# Reshaping a nanobody against a Pseudomonas DUF6957 protein

The target is a DUF6957 domain-containing protein from Pseudomonas, and the sequence used here may represent just one domain of it. The site combines helices with neighboring loops and offers a mixture of aromatic, aliphatic and charged side chains.

Target sequence: MLDDTGVPLNGSSEDVEVLKNHLLEKYPRKPFCLVEEWTIFRADVSHTDLEKIEKAGHEPLFVFAHKVVHDSRSRFQPGDWVRSSMAISFDGVMFETKNTVYALMGGGQERLANLKTIFSFF

Starting nanobody (VHH): QVQLVESGGGSVQAGGSLRLSCAASGQGLSDYIFGWFRQAPGKEREGVAALIWIYNIAYYADSVKGRFTVSLDNAKNTVYLQMNSLKPEDTALYYCAARPSDRRPLNSANEYRYWGQGTQVTVSA

The two are predicted to dock like this:
């Protein structure tokens, strides 16, 4: 049962090792991070701010994940939580930012939120 | 490493204006979110405004929205806080701070890693 604050999404159902191999093949030089218990936050921004984001080649999306499964550069420990920077691209499983590809495992959700909420500011 | 130096604080009558500056130095400044925080005596530090450098997008606490404006001079690597219609309750020590725009392997729950030393703003009735 989904709560009324999010839209359900499905990530990868592949085993961790299979997913790691796919990431190494597709992104051989880029750090990647396998995560579970994730939420895509769509930033509720003005039209003007959306244009600034899109002009930079980015999408107004962030991913928060409560559980790191594996980080290719050991920047995070298993069980850590992460908050991404804004997406360059997202295909439903691979959430790519400037410095990291987050591979989304299992189910998750998408929610709309303003930047103040996304960054827990104030 | 990022270093931050605030300036522009001072004393002003209620209804007046001040502009604070945060001169930033270091590598990869566009990878950071810059925040303005304040702390009045006997109170907890609170966020005032923030700027996402790469997009030049700002957001504000409700108590200052419409009165304060954040801007960026990319050529000078300087973030400004324009404070208009100042009130006595705006009296505080104001800090500039910076955080990564994504989570990096930091051991602290505090999202802002780099802090300036602060600049005093005093608004008299």

Residues are numbered sequentially along each chain, not by an antibody scheme. All structures and binding outcomes here are computed, with no experimental support.

In the starting model, the binder's CDR2 loop lays Tyr55 and Ile57 against the target helix around Ile53, while binder Ile52 and Tyr59 meet target Leu115. From CDR1, Asp31 forms a salt bridge with target Lys98, and Ile33 touches target Phe119. CDR3 lies along the loop around target Arg83.

Each round alters the best design so far, called the incumbent, and is judged against it. Substitutions carry forward only when the variant improves on the incumbent.

## Round 1: Ile52Val

Ile52Val is predicted to be strongly deleterious. In CDR2, Ile52 rests against target Leu115, and with valine the model finds no reliable binding arrangement. Valine keeps the branched, nonpolar character but is one carbon smaller, suggesting that reach matters here.

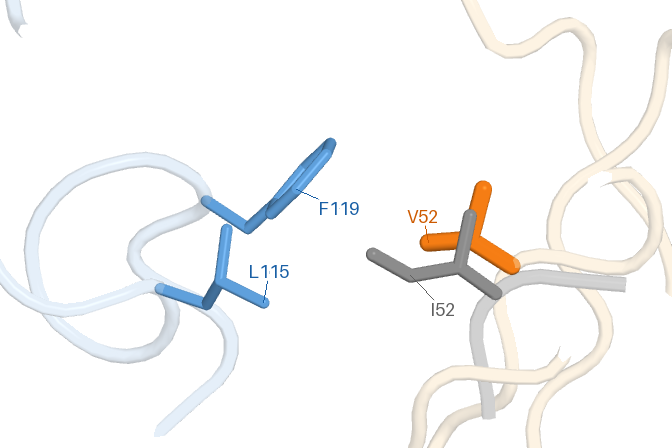
Ile52Val beside target Leu115 and Phe119, with the old side chain in gray, the new one in orange and target residues in blue. In every panel, a dashed line is a polar contact in that particular model; a bond that most other predictions lack is treated as absent in the text.

## Round 2: Tyr55Glu

Computed binding goes down sharply with Tyr55Glu. The CDR2 tyrosine nestles among target Ile53, Ala56, His58 and Met86 and hydrogen-bonds to that histidine. The variant cannot be placed with confidence, probably because a carboxylate is a poor replacement for a ring on this largely nonpolar patch.

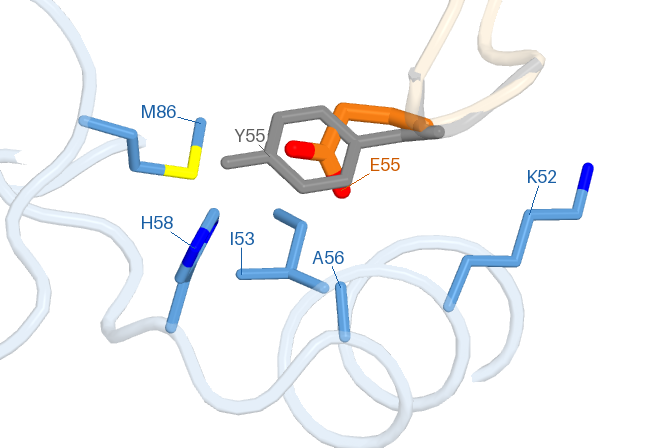
Tyr55Glu overlaid on the earlier pose, with target Lys52, Ile53, Ala56, His58 and Met86.

## Round 3: Ile54Arg

Ile54Arg is predicted to be beneficial, and the variant becomes the incumbent. Ile54 in CDR2 has no persistent partner, whereas arginine sits near target Lys98, another positive charge. Binder Phe37, Ala50 and Tyr59 also lose contact with target Phe121. These changes do not explain the gain, although a polar side chain may suit a position where isoleucine has little to pack against.

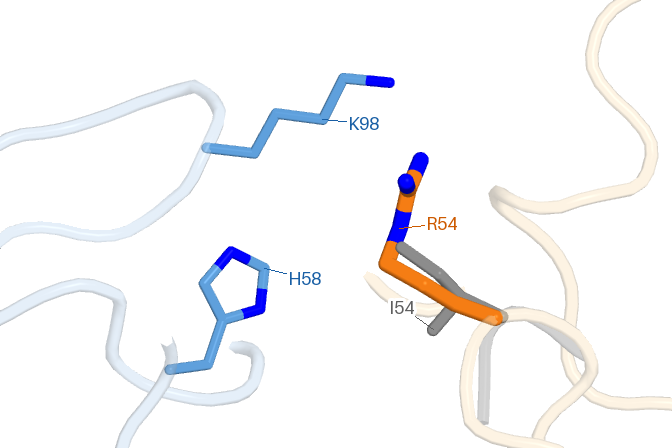
Ile54Arg with target His58 and Lys98.

## Round 4: Asp31Gln + Tyr55Trp

With Asp31Gln + Tyr55Trp, computed binding goes down steeply, and no dependable complex emerges. Glutamine lacks the charge that pairs binder Asp31 with target Lys98. Tryptophan is bulkier than tyrosine and may not reproduce its hydrogen bond to target His58. Either substitution, or both, could be responsible.

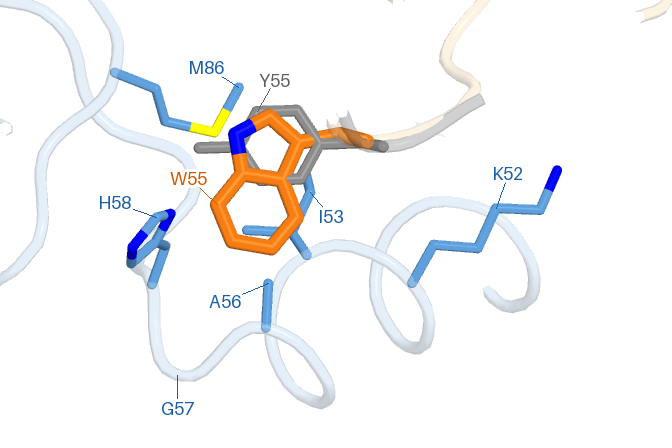
Tyr55Trp overlaid on the earlier pose, with target Ile53, Ala56, His58 and Met86 among the residues drawn.

## Round 5: Ile57Val

The prediction for Ile57Val is strongly deleterious. Binder Ile57 lies across target Asp49, Lys52 and Ile53, but valine keeps no consistent contact. As in round 1, a seemingly conservative shortening appears to put the target out of reach.

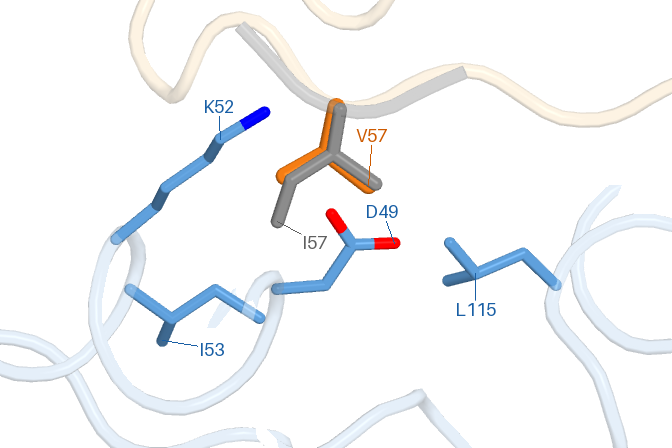
Ile57Val with target Asp49, Lys52, Ile53 and Leu115.

## Round 6: Tyr112Ser

Computed binding goes up with Tyr112Ser, which joins Ile54Arg in the incumbent. The CDR3 tyrosine leans on target Phe122, while serine has no lasting contact. Elsewhere, binder Ile33 picks up target Phe122, and binder Phe37 and Tyr59 regain target Phe121. Removing the large ring may let these two target phenylalanines settle more comfortably against the nanobody.

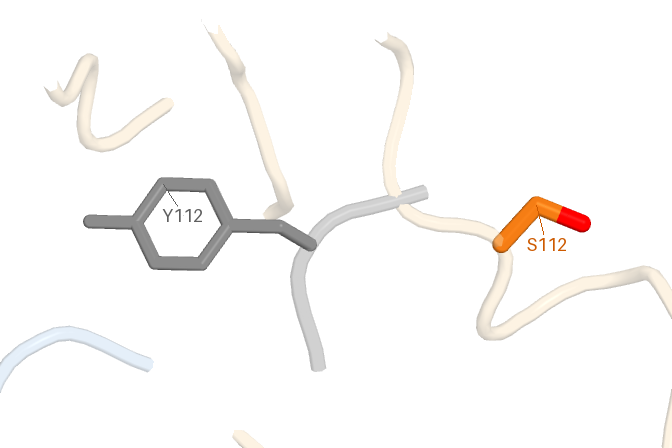
Tyr112Ser with the old binder overlaid on the new pose and no target residue near enough to draw.

## Round 7: Arg103Phe

Arg103Phe is predicted to be neutral, so arginine stays. At this CDR3 position, both residues contact target Trp81 and Arg83 and form a backbone-to-backbone hydrogen bond with the latter. Phenylalanine gives up a hydrogen bond to the backbone of target Phe122 at no apparent net cost. Main-chain pairing and side-chain bulk may matter more here than charge.

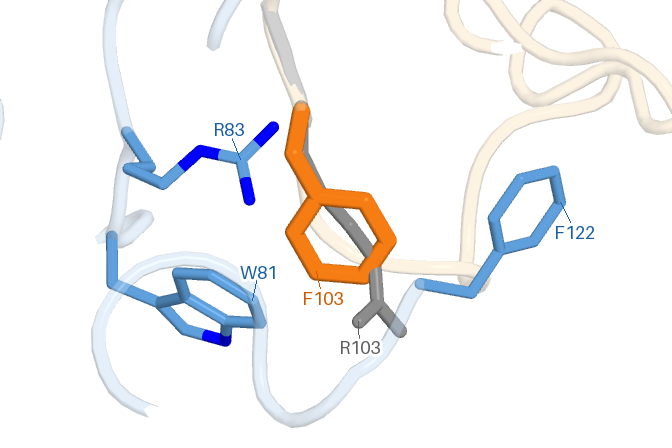
Arg103Phe with target Trp81, Arg83 and Phe122.

## Round 8: Ile57Thr + Ala98Ser

Ile57Thr + Ala98Ser sends computed binding far down. Threonine keeps target Asp49 and adds target Leu115, but loses the isoleucine's hold on target Lys52 and Ile53. Binder position 98, in CDR3, only grazes target Phe122 before and after. Given round 5, Ile57Thr is the likelier cause, though it is not tested alone.

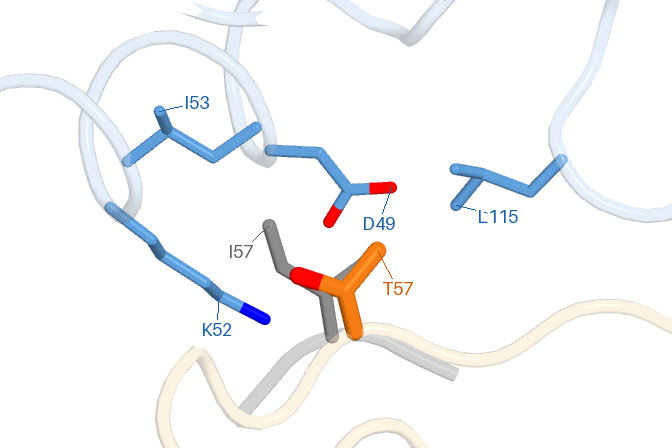
Ile57Thr with target Asp49, Lys52, Ile53 and Leu115.

## Round 9: Ile57Tyr

Ile57Tyr is predicted to be deleterious. The ring touches target Val45, Asp49 and Leu115, leaving target Lys52 and Ile53. The nanobody shifts and makes new contacts with target Phe121 and Phe122, but binder Ile52 parts from target Leu115 and binder Tyr55 from target Ile53. The larger side chain seems to fit only at its neighbors' expense.

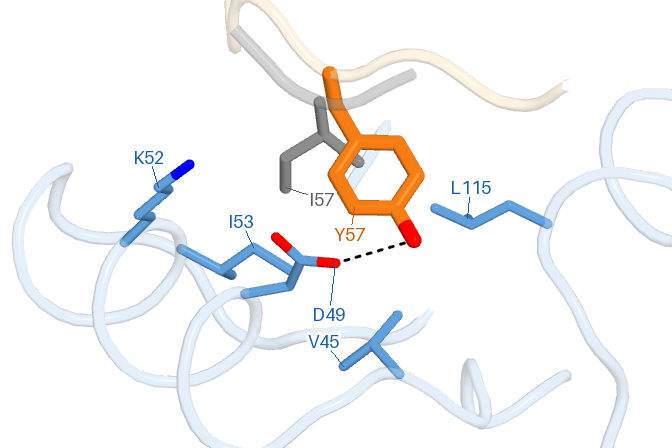
Ile57Tyr with target Val45, Asp49, Lys52, Ile53 and Leu115.

## Round 10: Arg113Ala

Computed binding holds about level with Arg113Ala, and the incumbent stands. The CDR3 arginine only brushes target Phe122, while alanine sits against it. Neither length nor positive charge appears essential here in this design.

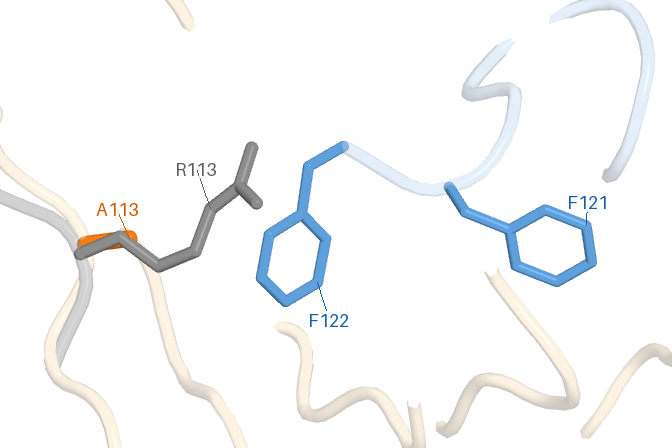
Arg113Ala with target Phe121 and Phe122.

## Round 11: Ile33Phe

With Ile33Phe, computed binding goes down. This CDR1 position keeps target Phe119 but trades target Phe122 for Phe121. Binder Arg99 makes the same trade and gains a hydrogen bond to the backbone of target Phe119, while binder Tyr59 switches the opposite way. The salt bridge from binder Asp62 to target Lys116 disappears. An extra phenyl ring may crowd this aromatic cluster.

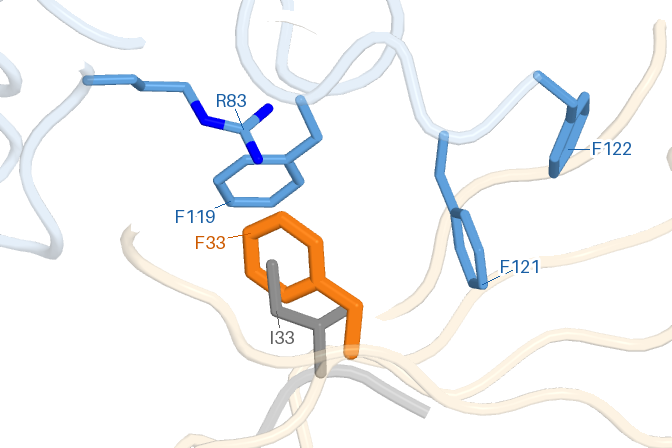
Ile33Phe with target Arg83, Phe119, Phe121 and Phe122.

## Round 12: Gly35Leu + Pro105Trp

Together, Gly35Leu + Pro105Trp are predicted to be deleterious. In CDR1, leucine engages target Phe121 and Phe122, where glycine scarcely reaches the latter. In CDR3, proline's packing against target Asp80 and Trp81 dwindles to a glancing touch on target Trp81. The nanobody moves, and its losses include binder Phe37 on target Phe121 and binder Ile52 on target Leu115. Added bulk at either position could be displacing it.

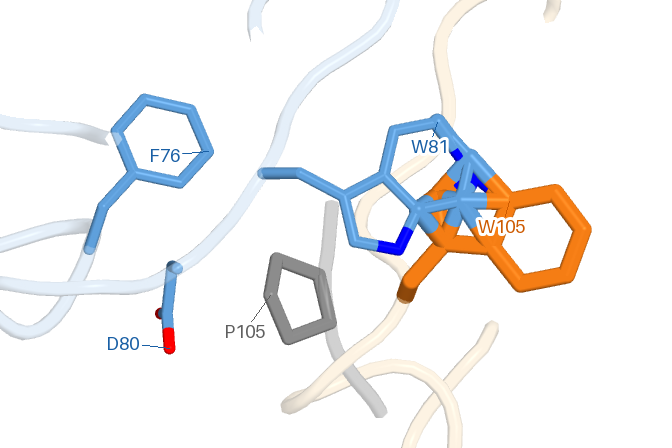
Pro105Trp with target Phe76, Asp80 and Trp81.

## Round 13: Ile33His

Ile33His is predicted to be neutral and is not kept. Histidine retains target Phe119 but loses target Phe122, while binder Asp102 gains a hydrogen bond to target Thr97. The changes may offset each other, and this smaller ring seems easier to accommodate than phenylalanine.

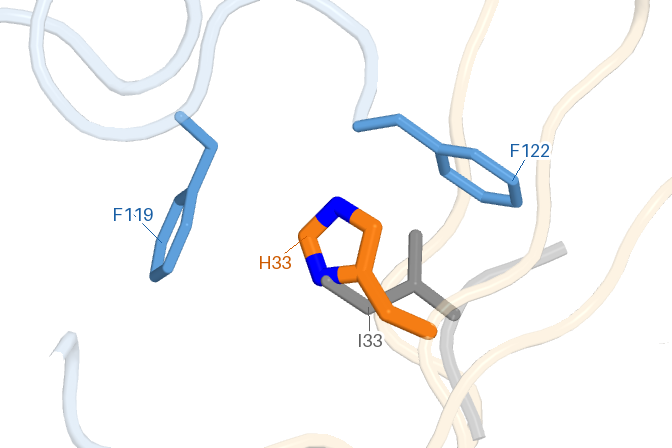
Ile33His with target Phe119 and Phe122.

## Round 14: Tyr55Arg

Computed binding goes down heavily with Tyr55Arg. The tyrosine's fit around target His58 and Met86 gives way to an uncertain placement of the whole nanobody. Since glutamate fares similarly, the patch seems to disfavor a flexible, charged side chain of either sign.

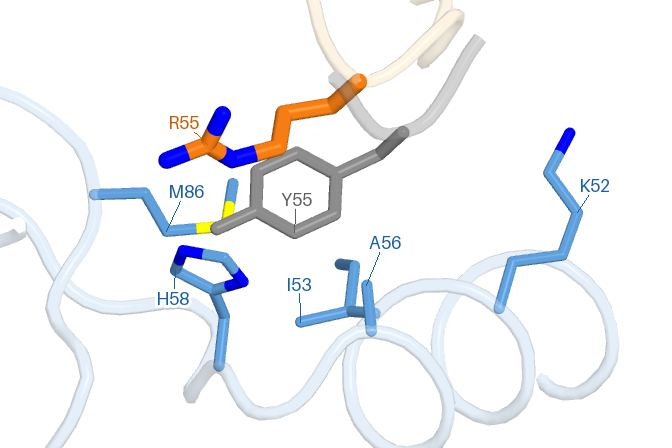
Tyr55Arg with target Lys52, Ile53, Ala56, His58 and Met86.

## Round 15: Tyr55Leu

Tyr55Leu is predicted to be deleterious. Leucine still meets target Ile53 and Met86, but loses target Ala56 and His58, including the hydrogen bond. The penalty is milder than for the charged replacements, suggesting that nonpolar packing supplies part of what tyrosine offers.

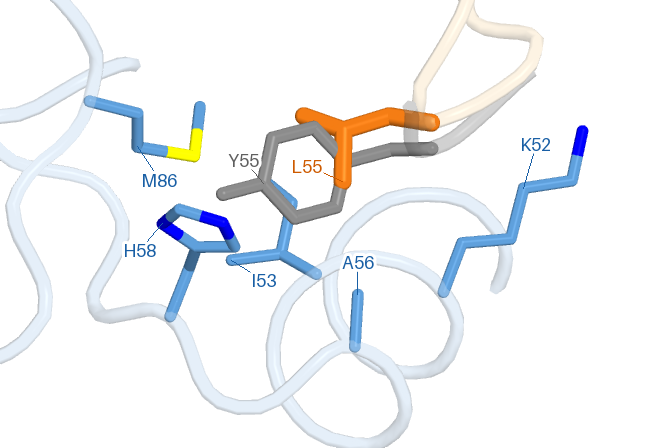
Tyr55Leu with target Lys52, Ile53, Ala56, His58 and Met86.

## Round 16: Ile57Arg

Ile57Arg drives computed binding down sharply. Although target Asp49 offers a possible charge partner, the model settles on no convincing complex. Arginine probably cannot copy isoleucine's compact fit against the helix, and target Lys52 may repel it.

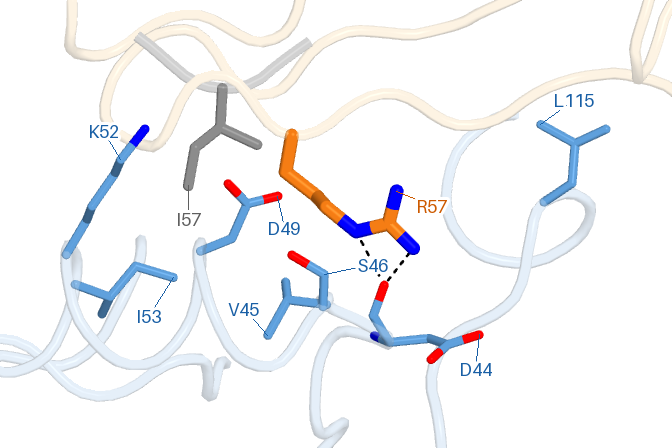
Ile57Arg with nearby target residues including Asp49, Lys52, Ile53 and Leu115.

## Round 17: Arg54Lys

Arg54Lys leaves computed binding essentially unchanged, so arginine remains. In the incumbent it lies against target Lys98 despite their like charges, whereas lysine rests on target His58. This fits the idea that a long polar side chain matters more here than any particular contact.

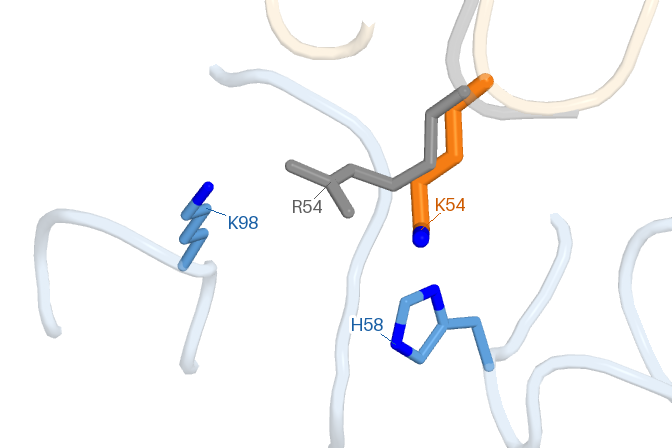
Arg54Lys with target His58 and Lys98.

## Round 18: Ile33Val + Ser101Met

Ile33Val + Ser101Met is predicted to be beneficial, and both substitutions enter the incumbent. Valine keeps target Phe119 and exchanges target Phe122 for Phe121. In CDR3, methionine preserves serine's contact with target Ser85 and also reaches target Phe119.

Binder Arg99 and Arg103 gain hydrogen bonds to the backbones of target Phe119 and Trp81, respectively, and binder Pro105 trades target Trp81 for Arg75. Trimming one side chain while lengthening another may improve the fit around target Phe119, but neither substitution can be credited alone.

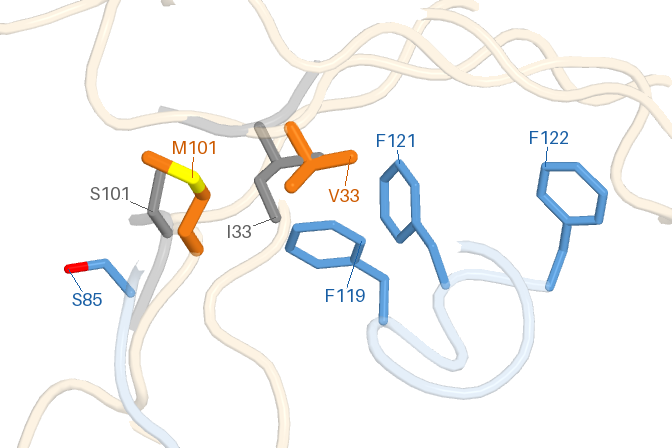
Ile33Val + Ser101Met with target Ser85, Phe119, Phe121 and Phe122.

## The resulting design

The best design carries Ile33Val + Ile54Arg + Ser101Met + Tyr112Ser. Its computed binding is far better than that of the starting nanobody, and its interface is modelled with confidence.

Final sequence: QVQLVESGGGSVQAGGSLRLSCAASGQGLSDYVFGWFRQAPGKEREGVAALIWRYNIAYYADSVKGRFTVSLDNAKNTVYLQMNSLKPEDTALYYCAARPMDRRPLNSANESRYWGQGTQVTVSA

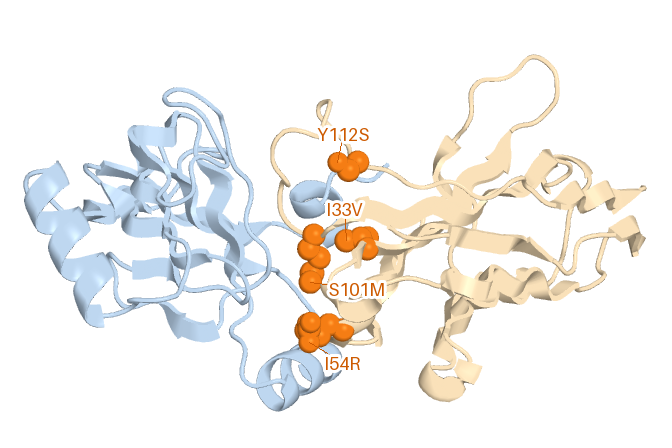
The whole final complex, with the target in pale blue, the binder in pale orange and side chains that differ from the start as orange spheres.

## What this target wants from a binder

The predictions favor preserving the CDR2 core. Binder Tyr55 supplies a ring and a hydrogen bond at the patch around target His58. Binder Ile52 reaches target Leu115, and binder Ile57 fits against target Asp49 and Ile53. Shortening either isoleucine, or placing a charge at binder position 55 or 57, brings large predicted losses in the variants tried.

Around target Phe119, Phe121 and Phe122, the models favor nonpolar packing without crowding. Binder Phe37 and Tyr59 provide the rings, accompanied by Val33 paired with Met101, and a small serine is preferred to tyrosine at binder position 112. The predictions argue against adding bulk through Ile33Phe or Gly35Leu + Pro105Trp.

Elsewhere there is more latitude. Binder position 54 accepts arginine or lysine, and position 103 accepts arginine or phenylalanine while keeping its backbone pairing with target Arg83. The best design also retains the salt bridge from binder Asp31 to target Lys98, though its separate contribution is untested.